User: How does this starting nanobody sit on its target, a CARD domain-containing protein from Trichoplax?

Target: MVLSKYITDIIDKEYPQILSDVPLVDIVFDLRSIGLISDDEVDKLKDGCQSNKERIFHFIKILKSRSDDNYFQFCCILKDSQVTHIQDLGRKLEIEANASRNERDNLTSRNQATSSRTKASKSNI

Starting nanobody: QVQLVETGGGLVQPGGSLRLSCTASGFTISGKIATWYRQAPGKQRELVAVIMGRSNSTNYTDSVRGRFTISRDNTKNMVYLQMNSLKPEDTAVYYCNVGKIESWGQGTQVTVSS

Predicted starting complex, target first:
């Protein structure tokens, strides 16, 4: 299963803060415990990277290959941190994903209803 | 001997409730993330609920949010899943994991049928 595009867009937008704030070495076993990463991936992330930049790059590739549920679980791990700005990143990532999901759901419902008086139709003109 | 044992499954009508228990022995659950997974016949195992080791913050898959509640009791070395408003699609074998310790395949069967 692959991550939804609206979530990958959030990850790409927030990449600088993820690189800065995510304490990946400290949370690899938490990520393993929820099944987001494998035992081999724990070894790679802990010991197989030369820099935090490389570590985060590899982790993001893994995260994009997992489920939407795994993304929200990752957000929960960040929110469980003792460090306030890491907690805040977890909340931010979760809130952005929920907001984007709600917006997509609203557009789908509106399209299925075929019209809305609250929006001008651009089609046919 | 490190072990996780799930209990509390059974047959229940739609709209009913069940409480699952996961008993850990041979290790301490305190500080460890606990999860509940389920697997329906012919489907892949899916994560249902997670509870954080330090804050006890929780998260749920969309299909169960508002109906299921994960909790833990570190002094009894147990993890729970309260399942309310059960639906036929909740029918599955339920497994618990704690930290890097996984259930070894027995689980507890939940069947929701009229």
């Amino acid at each position: 299963m692959v991550l939804s595009k609206y979530i990958t867009d959030i990850i790409d937008k927030e990449y600088p803060q993820i690189l800065s704030d995510v304490p990946l070495v400290d949370i690899v076993f938490d990520l393993r415990s929820i099944g987001l990463i494998s035992d081999d991936e724990v070894d790679k992330l802990k010991d197989g990277c030369q820099s935090n930049k490389e570590r985060i790059f590899h982790f993001i590739k893994i995260l994009k290959s997992r489920s939407d549920d795994n993304y929200f679980q990752f957000c929960c791990i960040l929110k469980d941190s003792q460090v306030t700005h890491i907690q805040d990143l977890g909340r931010k990532l979760e809130i952005e994903a929920n907001a984007s999901r709600n917006e997509r759901d609203n557009l789908t419902s509106r399209n299925q209803a075929t019209s809305s008086r609250t929006k001008a139709s651009k089609s046919n003109i | 001997q490190v072990q996780l044992v799930e209990t509390g499954g059974g047959l229940v009508q739609p709209g009913g409730s069940l409480r699952l228990s996961c008993t850990a022995s041979g290790f301490t659950i305190s500080g460890k993330i606990a999860t509940w997974y389920r697997q329906a016949p012919g489907k892949q195992r899916e994560l249902v609920a997670v509870i954080m080791g330090r804050s006890n913050s929780t998260n749920y898959t969309d299909s169960v949010r508002g109906r299921f509640t994960i909790s833990r009791d570190n002094t009894k070395n147990m993890v729970y899943l309260q399942m309310n408003s059960l639906k036929p699609e909740d029918t599955a074998v339920y497994y618990c994991n704690v930290g890097k310790i996984e259930s070894w395949g027995q689980g507890t069967q939940v069947t929701v049928s009229s």

Advisor: Every structure and outcome here is a computational estimate, not a measurement. Numbering runs sequentially along each chain, not by an antibody scheme.

The binder lies across a largely helical surface. In CDR1, Ile33 rests against the target's Asp30 and Ile77, and Thr35 against its Ile34. In CDR2, Met52 covers the target's Cys76, Ile77 and Asp80, while Arg54 and Ser55 hydrogen-bond to that aspartate. In CDR3, Glu102 forms a salt bridge with the target's Arg32. Framework residues, including Tyr37 and Leu47, also make contact.

User: Taking this as the reference, would you expect phenylalanine in place of Gly99 to loosen the binder's hold?

Advisor: No, the predicted hold is about the same. Glycine only grazes the target's Ser33. The candidate has no reliable pose, so the ring's contacts are unknown.

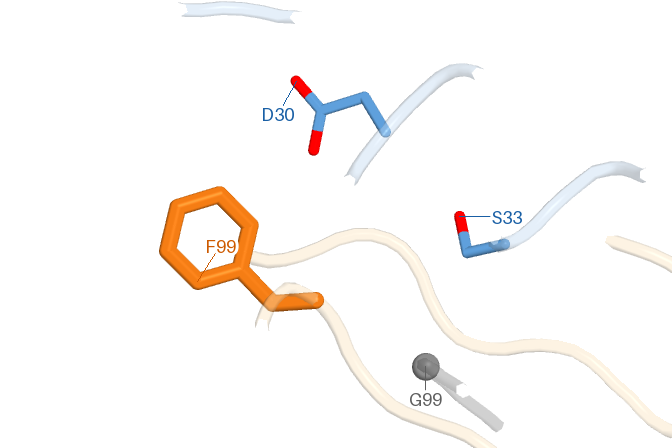
Phenylalanine in place of Gly99 near the target's Asp30 and Ser33, with the old side chain gray, the new one orange and target residues blue. The close-ups each come from a single predicted structure, whose polar contacts are dashed; the text goes by what most predictions agree on, which may be fewer bonds.

User: Should I expect leucine in place of Met52 to boost binding?

Advisor: No, a decline is predicted. Methionine lies against the target's Cys76, Ile77 and Asp80, and the candidate cannot be placed with confidence. Branched leucine may follow that surface less well than flexible methionine.

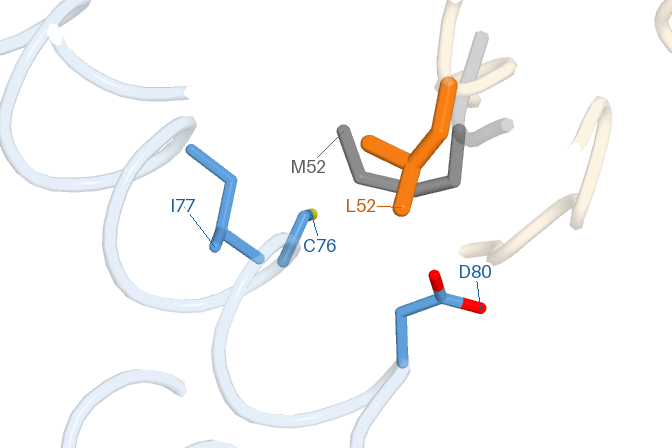
Leucine in place of Met52, with the target's Cys76, Ile77 and Asp80.

User: Briefly: threonine in place of Arg54, phenylalanine in place of Thr58, aspartate in place of Glu102, and binding?

Advisor: Together they are predicted to impair it. In the reference, these positions meet the target's Asp80 and Gln82, brush its Cys76 and pair with its Arg32, respectively. The new pose is uncertain, and no single change can be blamed.

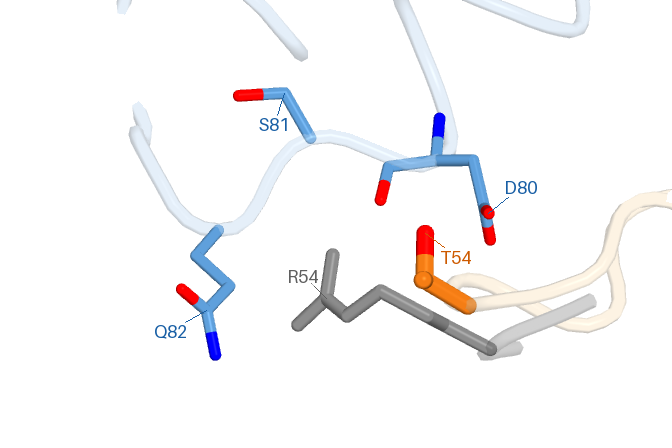
Threonine in place of Arg54, laid onto the reference pose beside the target's Asp80, Ser81 and Gln82.

User: Would you expect arginine in place of Glu102 to loosen the hold?

Advisor: No, the modelled hold is far tighter, and this candidate becomes the reference. Glutamate pairs with the target's Arg32; arginine lies against that residue and forms a salt bridge with the target's Asp43, suggesting that its acidic neighborhood offers the better partner. The binder's Ile101 gains a backbone hydrogen bond to Arg32, and Thr35 moves from the target's Ile34 to its Ser33.

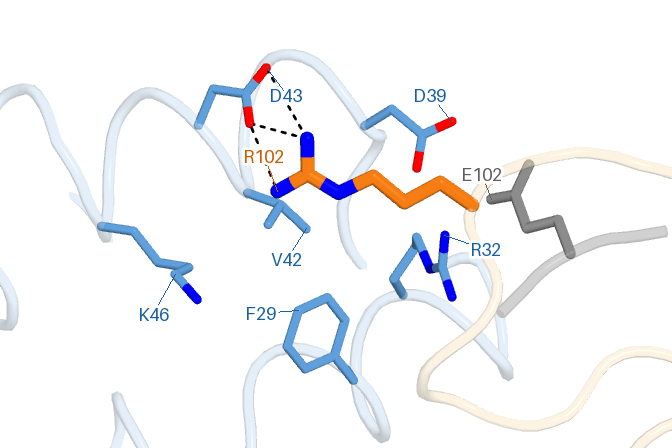
Arginine in place of Glu102 near the target's Arg32, Asp39 and Asp43, with the old binder laid onto the new pose.

User: Should I expect tyrosine in place of Thr35 to boost binding?

Advisor: No, a steep decline is predicted. Threonine nestles against the target's Ser33 and hydrogen-bonds to its backbone. Tyrosine yields no dependable pose, perhaps because its ring is too large here.

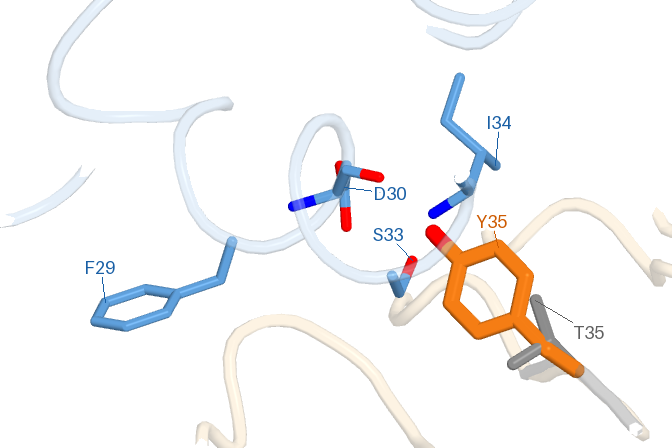
Tyrosine in place of Thr35, laid onto the reference pose beside the target's Ser33 and Ile34.

User: Briefly: asparagine in place of Met52, lysine in place of Gly53, asparagine in place of Arg102, and binding?

Advisor: The set greatly impairs predicted binding. Asn52 keeps contact with the target's Cys76 and Asp80, and Lys53 adds a salt bridge to its Asp30. But Asn102 finds no steady partner, and the pose shifts. Losing the bridge to the target's Asp43 may matter, though the effects cannot be separated.

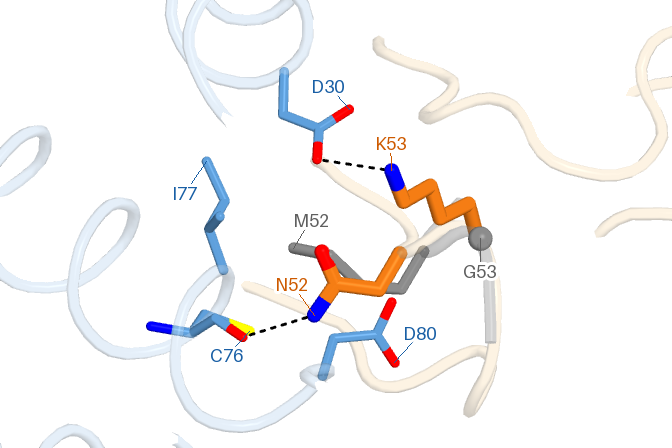
Asparagine in place of Met52 and lysine in place of Gly53, with the target's Asp30, Cys76 and Asp80.

User: Would you expect lysine in place of Arg102 to loosen the hold?

Advisor: Yes, the predicted hold is far looser, and the pose is unresolved. Positive charge alone seems insufficient: arginine's longer reach and flat guanidinium group may be what let it both lie along the target's Arg32 and pair with its Asp43.

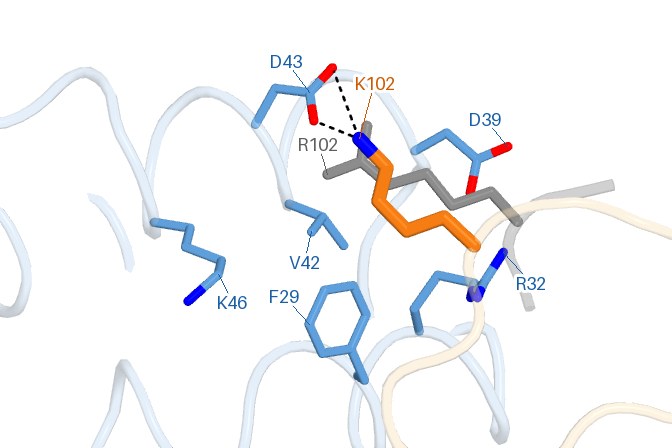
Lysine in place of Arg102, with the target's Arg32, Asp39 and Asp43.

User: Should I expect threonine in place of Ser103 to boost binding?

Advisor: No, expect essentially no change. Neither residue makes lasting contact with the target, so the reference stays.

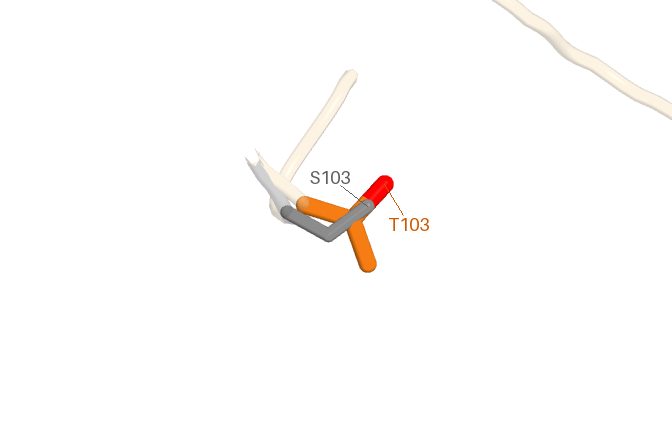
Threonine in place of Ser103, with no target residue close enough to draw.

User: Briefly: leucine in place of Ile101, and binding?

Advisor: Little or no predicted effect, so isoleucine stays. Both residues bond to the target's Arg32 through their backbone, which probably makes the swap easy to accommodate. The binder's Lys100 gains a similar bond without clear benefit.

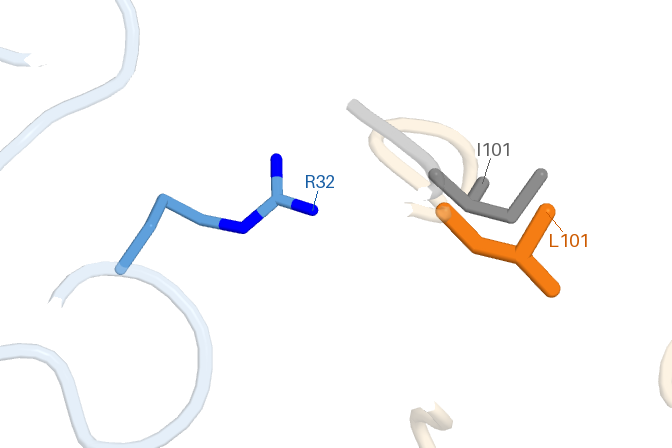
Leucine in place of Ile101, with the target's Arg32.

User: Would you expect phenylalanine in place of Gly53, arginine in place of Gly99 and lysine in place of Arg102 to loosen the hold?

Advisor: Yes, it is predicted to loosen sharply. The glycines make backbone hydrogen bonds to the target's Asp80 and Arg32, respectively, while the candidate's pose is unclear. Lys102 is costly even alone, so this says little about the other changes.

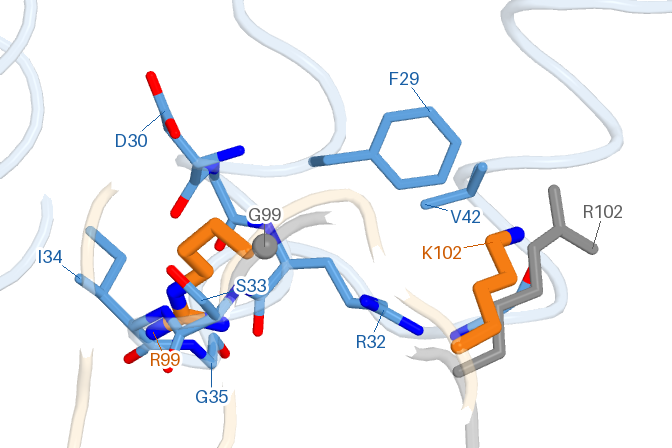
Arginine in place of Gly99 and lysine in place of Arg102, laid onto the reference pose near the target's Arg32, Ser33 and Asp39.

User: Should I expect methionine in place of Ala34 to boost binding?

Advisor: Yes, a large boost is predicted, making this the new reference. Neither residue steadily touches the target, although the binder's Arg102 now also rests against the target's Asp39. Methionine may support the binding loops from within, but the contacts do not establish that.

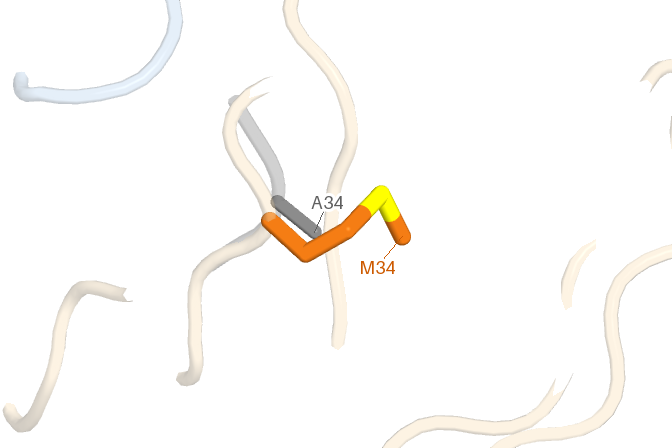
Methionine in place of Ala34, with no target residue close enough to draw.

User: Briefly: proline in place of Thr35, asparagine in place of Gly53, phenylalanine in place of Ile101, and binding?

Advisor: The combination is predicted to impair it. Pro35 still meets the target's Ser33, and Asn53 keeps the backbone bond to its Asp80, but Phe101 loses the bond to its Arg32. Despite new hydrogen bonds elsewhere, the binder's Asp62 nears the target's Asp69, a possible repulsion. No change is isolated.

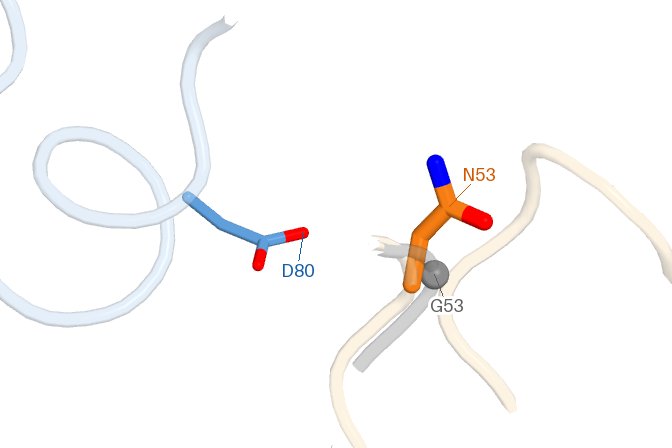
Asparagine in place of Gly53, with the target's Asp80.

User: Would you expect methionine in place of Ile33 to loosen the hold?

Advisor: Yes, it loosens in the prediction. Both side chains touch the target's Asp30 and Ile77, so the cause is unclear. Isoleucine may fit more firmly, and the binder's Asp62 again approaches the target's like-charged Asp69.

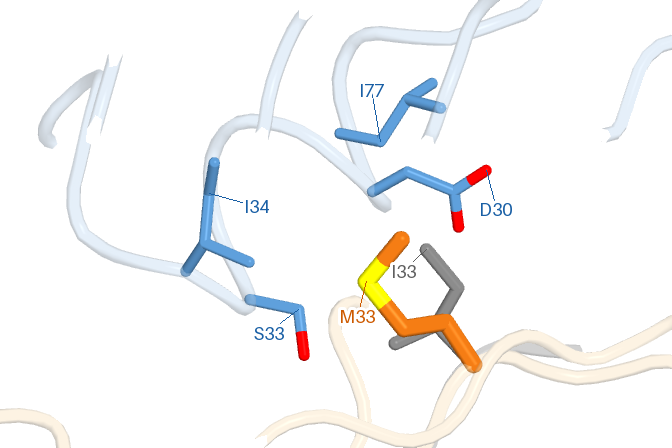
Methionine in place of Ile33, with the target's Asp30 and Ile77.

User: Should I expect glutamine in place of Gly99, arginine in place of Lys100 and tryptophan in place of Arg102 to boost binding?

Advisor: No, expect a large decline, with no trustworthy pose. In the reference, Gly99 skims the target, Lys100 leans on its Phe29, and Arg102 pairs with its Asp39 and Asp43. Tryptophan cannot form those salt bridges, a plausible but unproven cause.

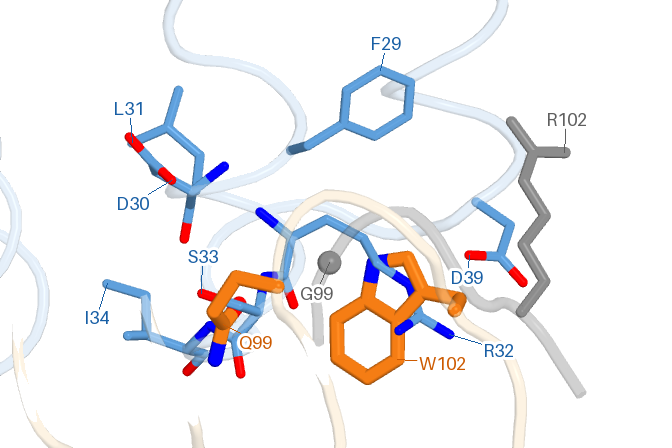
Tryptophan in place of Arg102 and glutamine in place of Gly99, laid onto the reference pose near the target's Phe29, Arg32 and Asp39.

User: Briefly: lysine in place of Gly53, threonine in place of Ser55, serine in place of Ile101, and binding?

Advisor: Predicted binding improves, and the reference takes all three. Lys53 keeps the backbone bond to the target's Asp80 and adds a salt bridge to its Asp30. Thr55 preserves serine's hydrogen bonds to Asp80, while Ser101 loses the bond to the target's Arg32. The new bridge could explain the gain, but the credit belongs to the set.

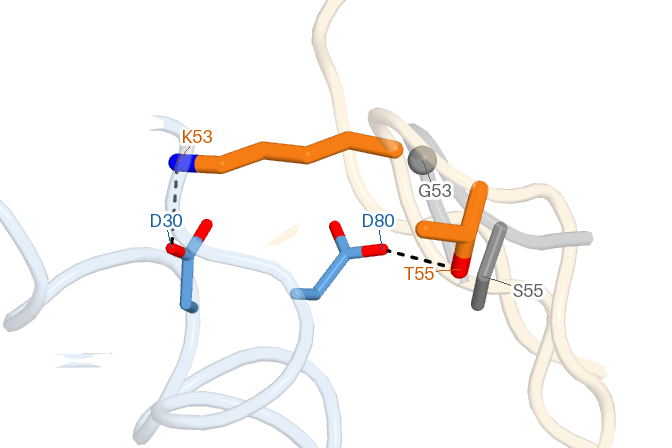
Lysine in place of Gly53 and threonine in place of Ser55, with the target's Asp30 and Asp80.

User: Would you expect aspartate in place of Lys53 to loosen the hold?

Advisor: Yes, the computed hold is much looser. The backbone bond to the target's Asp80 survives, but the bridge to its Asp30 disappears. A negative charge near both aspartates is probably repelled.

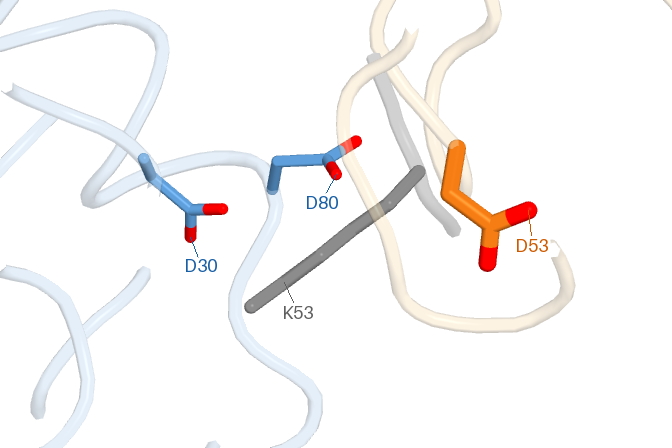
Aspartate in place of Lys53, with the target's Asp30 and Asp80.

User: Should I expect aspartate in place of Gly99 to boost binding?

Advisor: No, expect a decline. Aspartate, like glycine, only brushes the target's Arg32 and Ser33, but the pose shifts, and the binder's Ile33 leaves the target's Ser33 and Ile77. Since phenylalanine is roughly neutral in the starting design, charge may matter more than size.

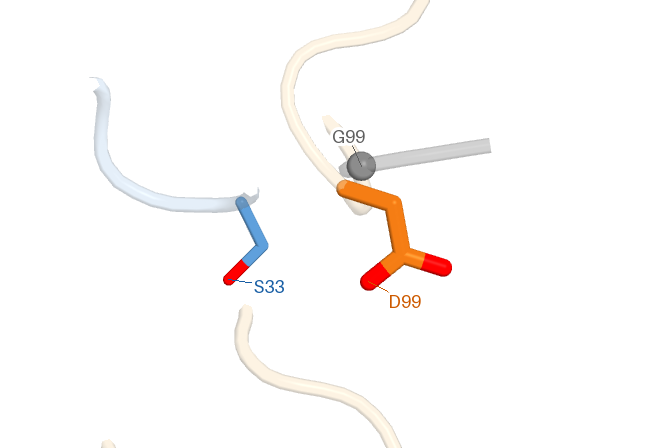
Aspartate in place of Gly99 near the target's Ser33, with the old binder laid onto the new pose.

User: Briefly: proline in place of Arg102, and binding?

Advisor: It impairs predicted binding. Proline just grazes the target's Arg32, and losing the salt bridges to its Asp39 and Asp43 is the likely cost.

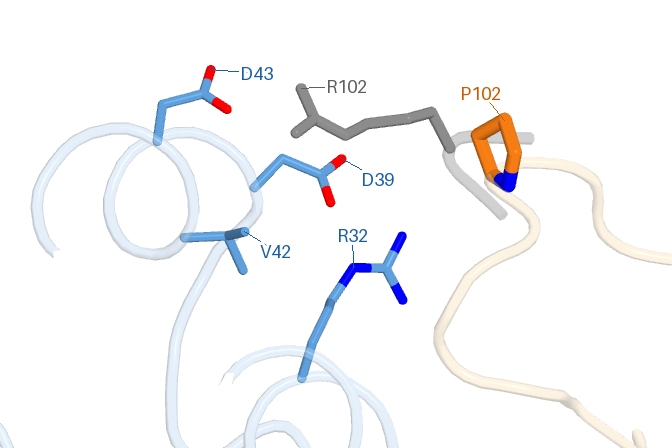
Proline in place of Arg102, with the target's Arg32, Asp39 and Asp43.

User: Which design comes out best?

Advisor: The reference carrying Met34, Lys53, Thr55, Ser101 and Arg102. It is predicted to bind far better than the start, with a confidently modelled interface.

Final nanobody: QVQLVETGGGLVQPGGSLRLSCTASGFTISGKIMTWYRQAPGKQRELVAVIMKRTNSTNYTDSVRGRFTISRDNTKNMVYLQMNSLKPEDTAVYYCNVGKSRSWGQGTQVTVSS

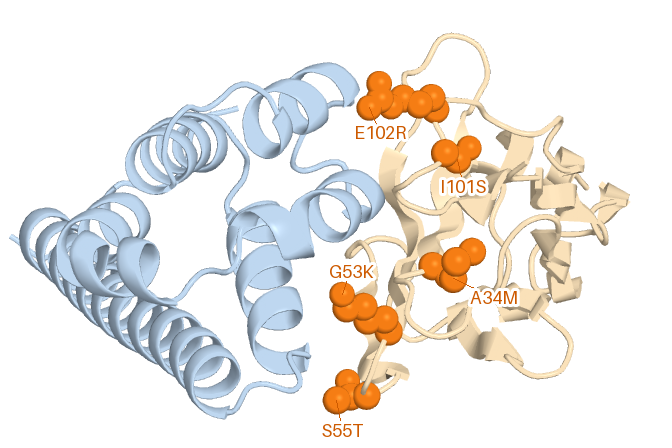
The whole final complex, with the target pale blue, the binder pale orange and side chains that differ from the start as orange spheres.

User: What does this target want from a binder?

Advisor: The predictions favor positive side chains facing its aspartates: arginine specifically at binder position 102, for the target's Asp39 and Asp43, and lysine at 53, for its Asp30. Binder residues 53 to 55 hydrogen-bond to the target's Asp80, largely through their backbone, with a small hydroxyl side chain at 55.

They also favor the binder's Ile33 and Met52 against the surface around the target's Ile77, compact Thr35 against its Ser33, and Met34, which seems to act indirectly. The binder's Tyr37 bonds to the target's backbone, while Leu47 and Val50 cover the target's Ile34, though these three are never varied. Binder positions 101 and 103 tolerate conservative swaps.

The predictions argue against aspartate at binder positions 53 or 99, tyrosine at 35, and even similar-looking replacements for Ile33, Met52 or Arg102.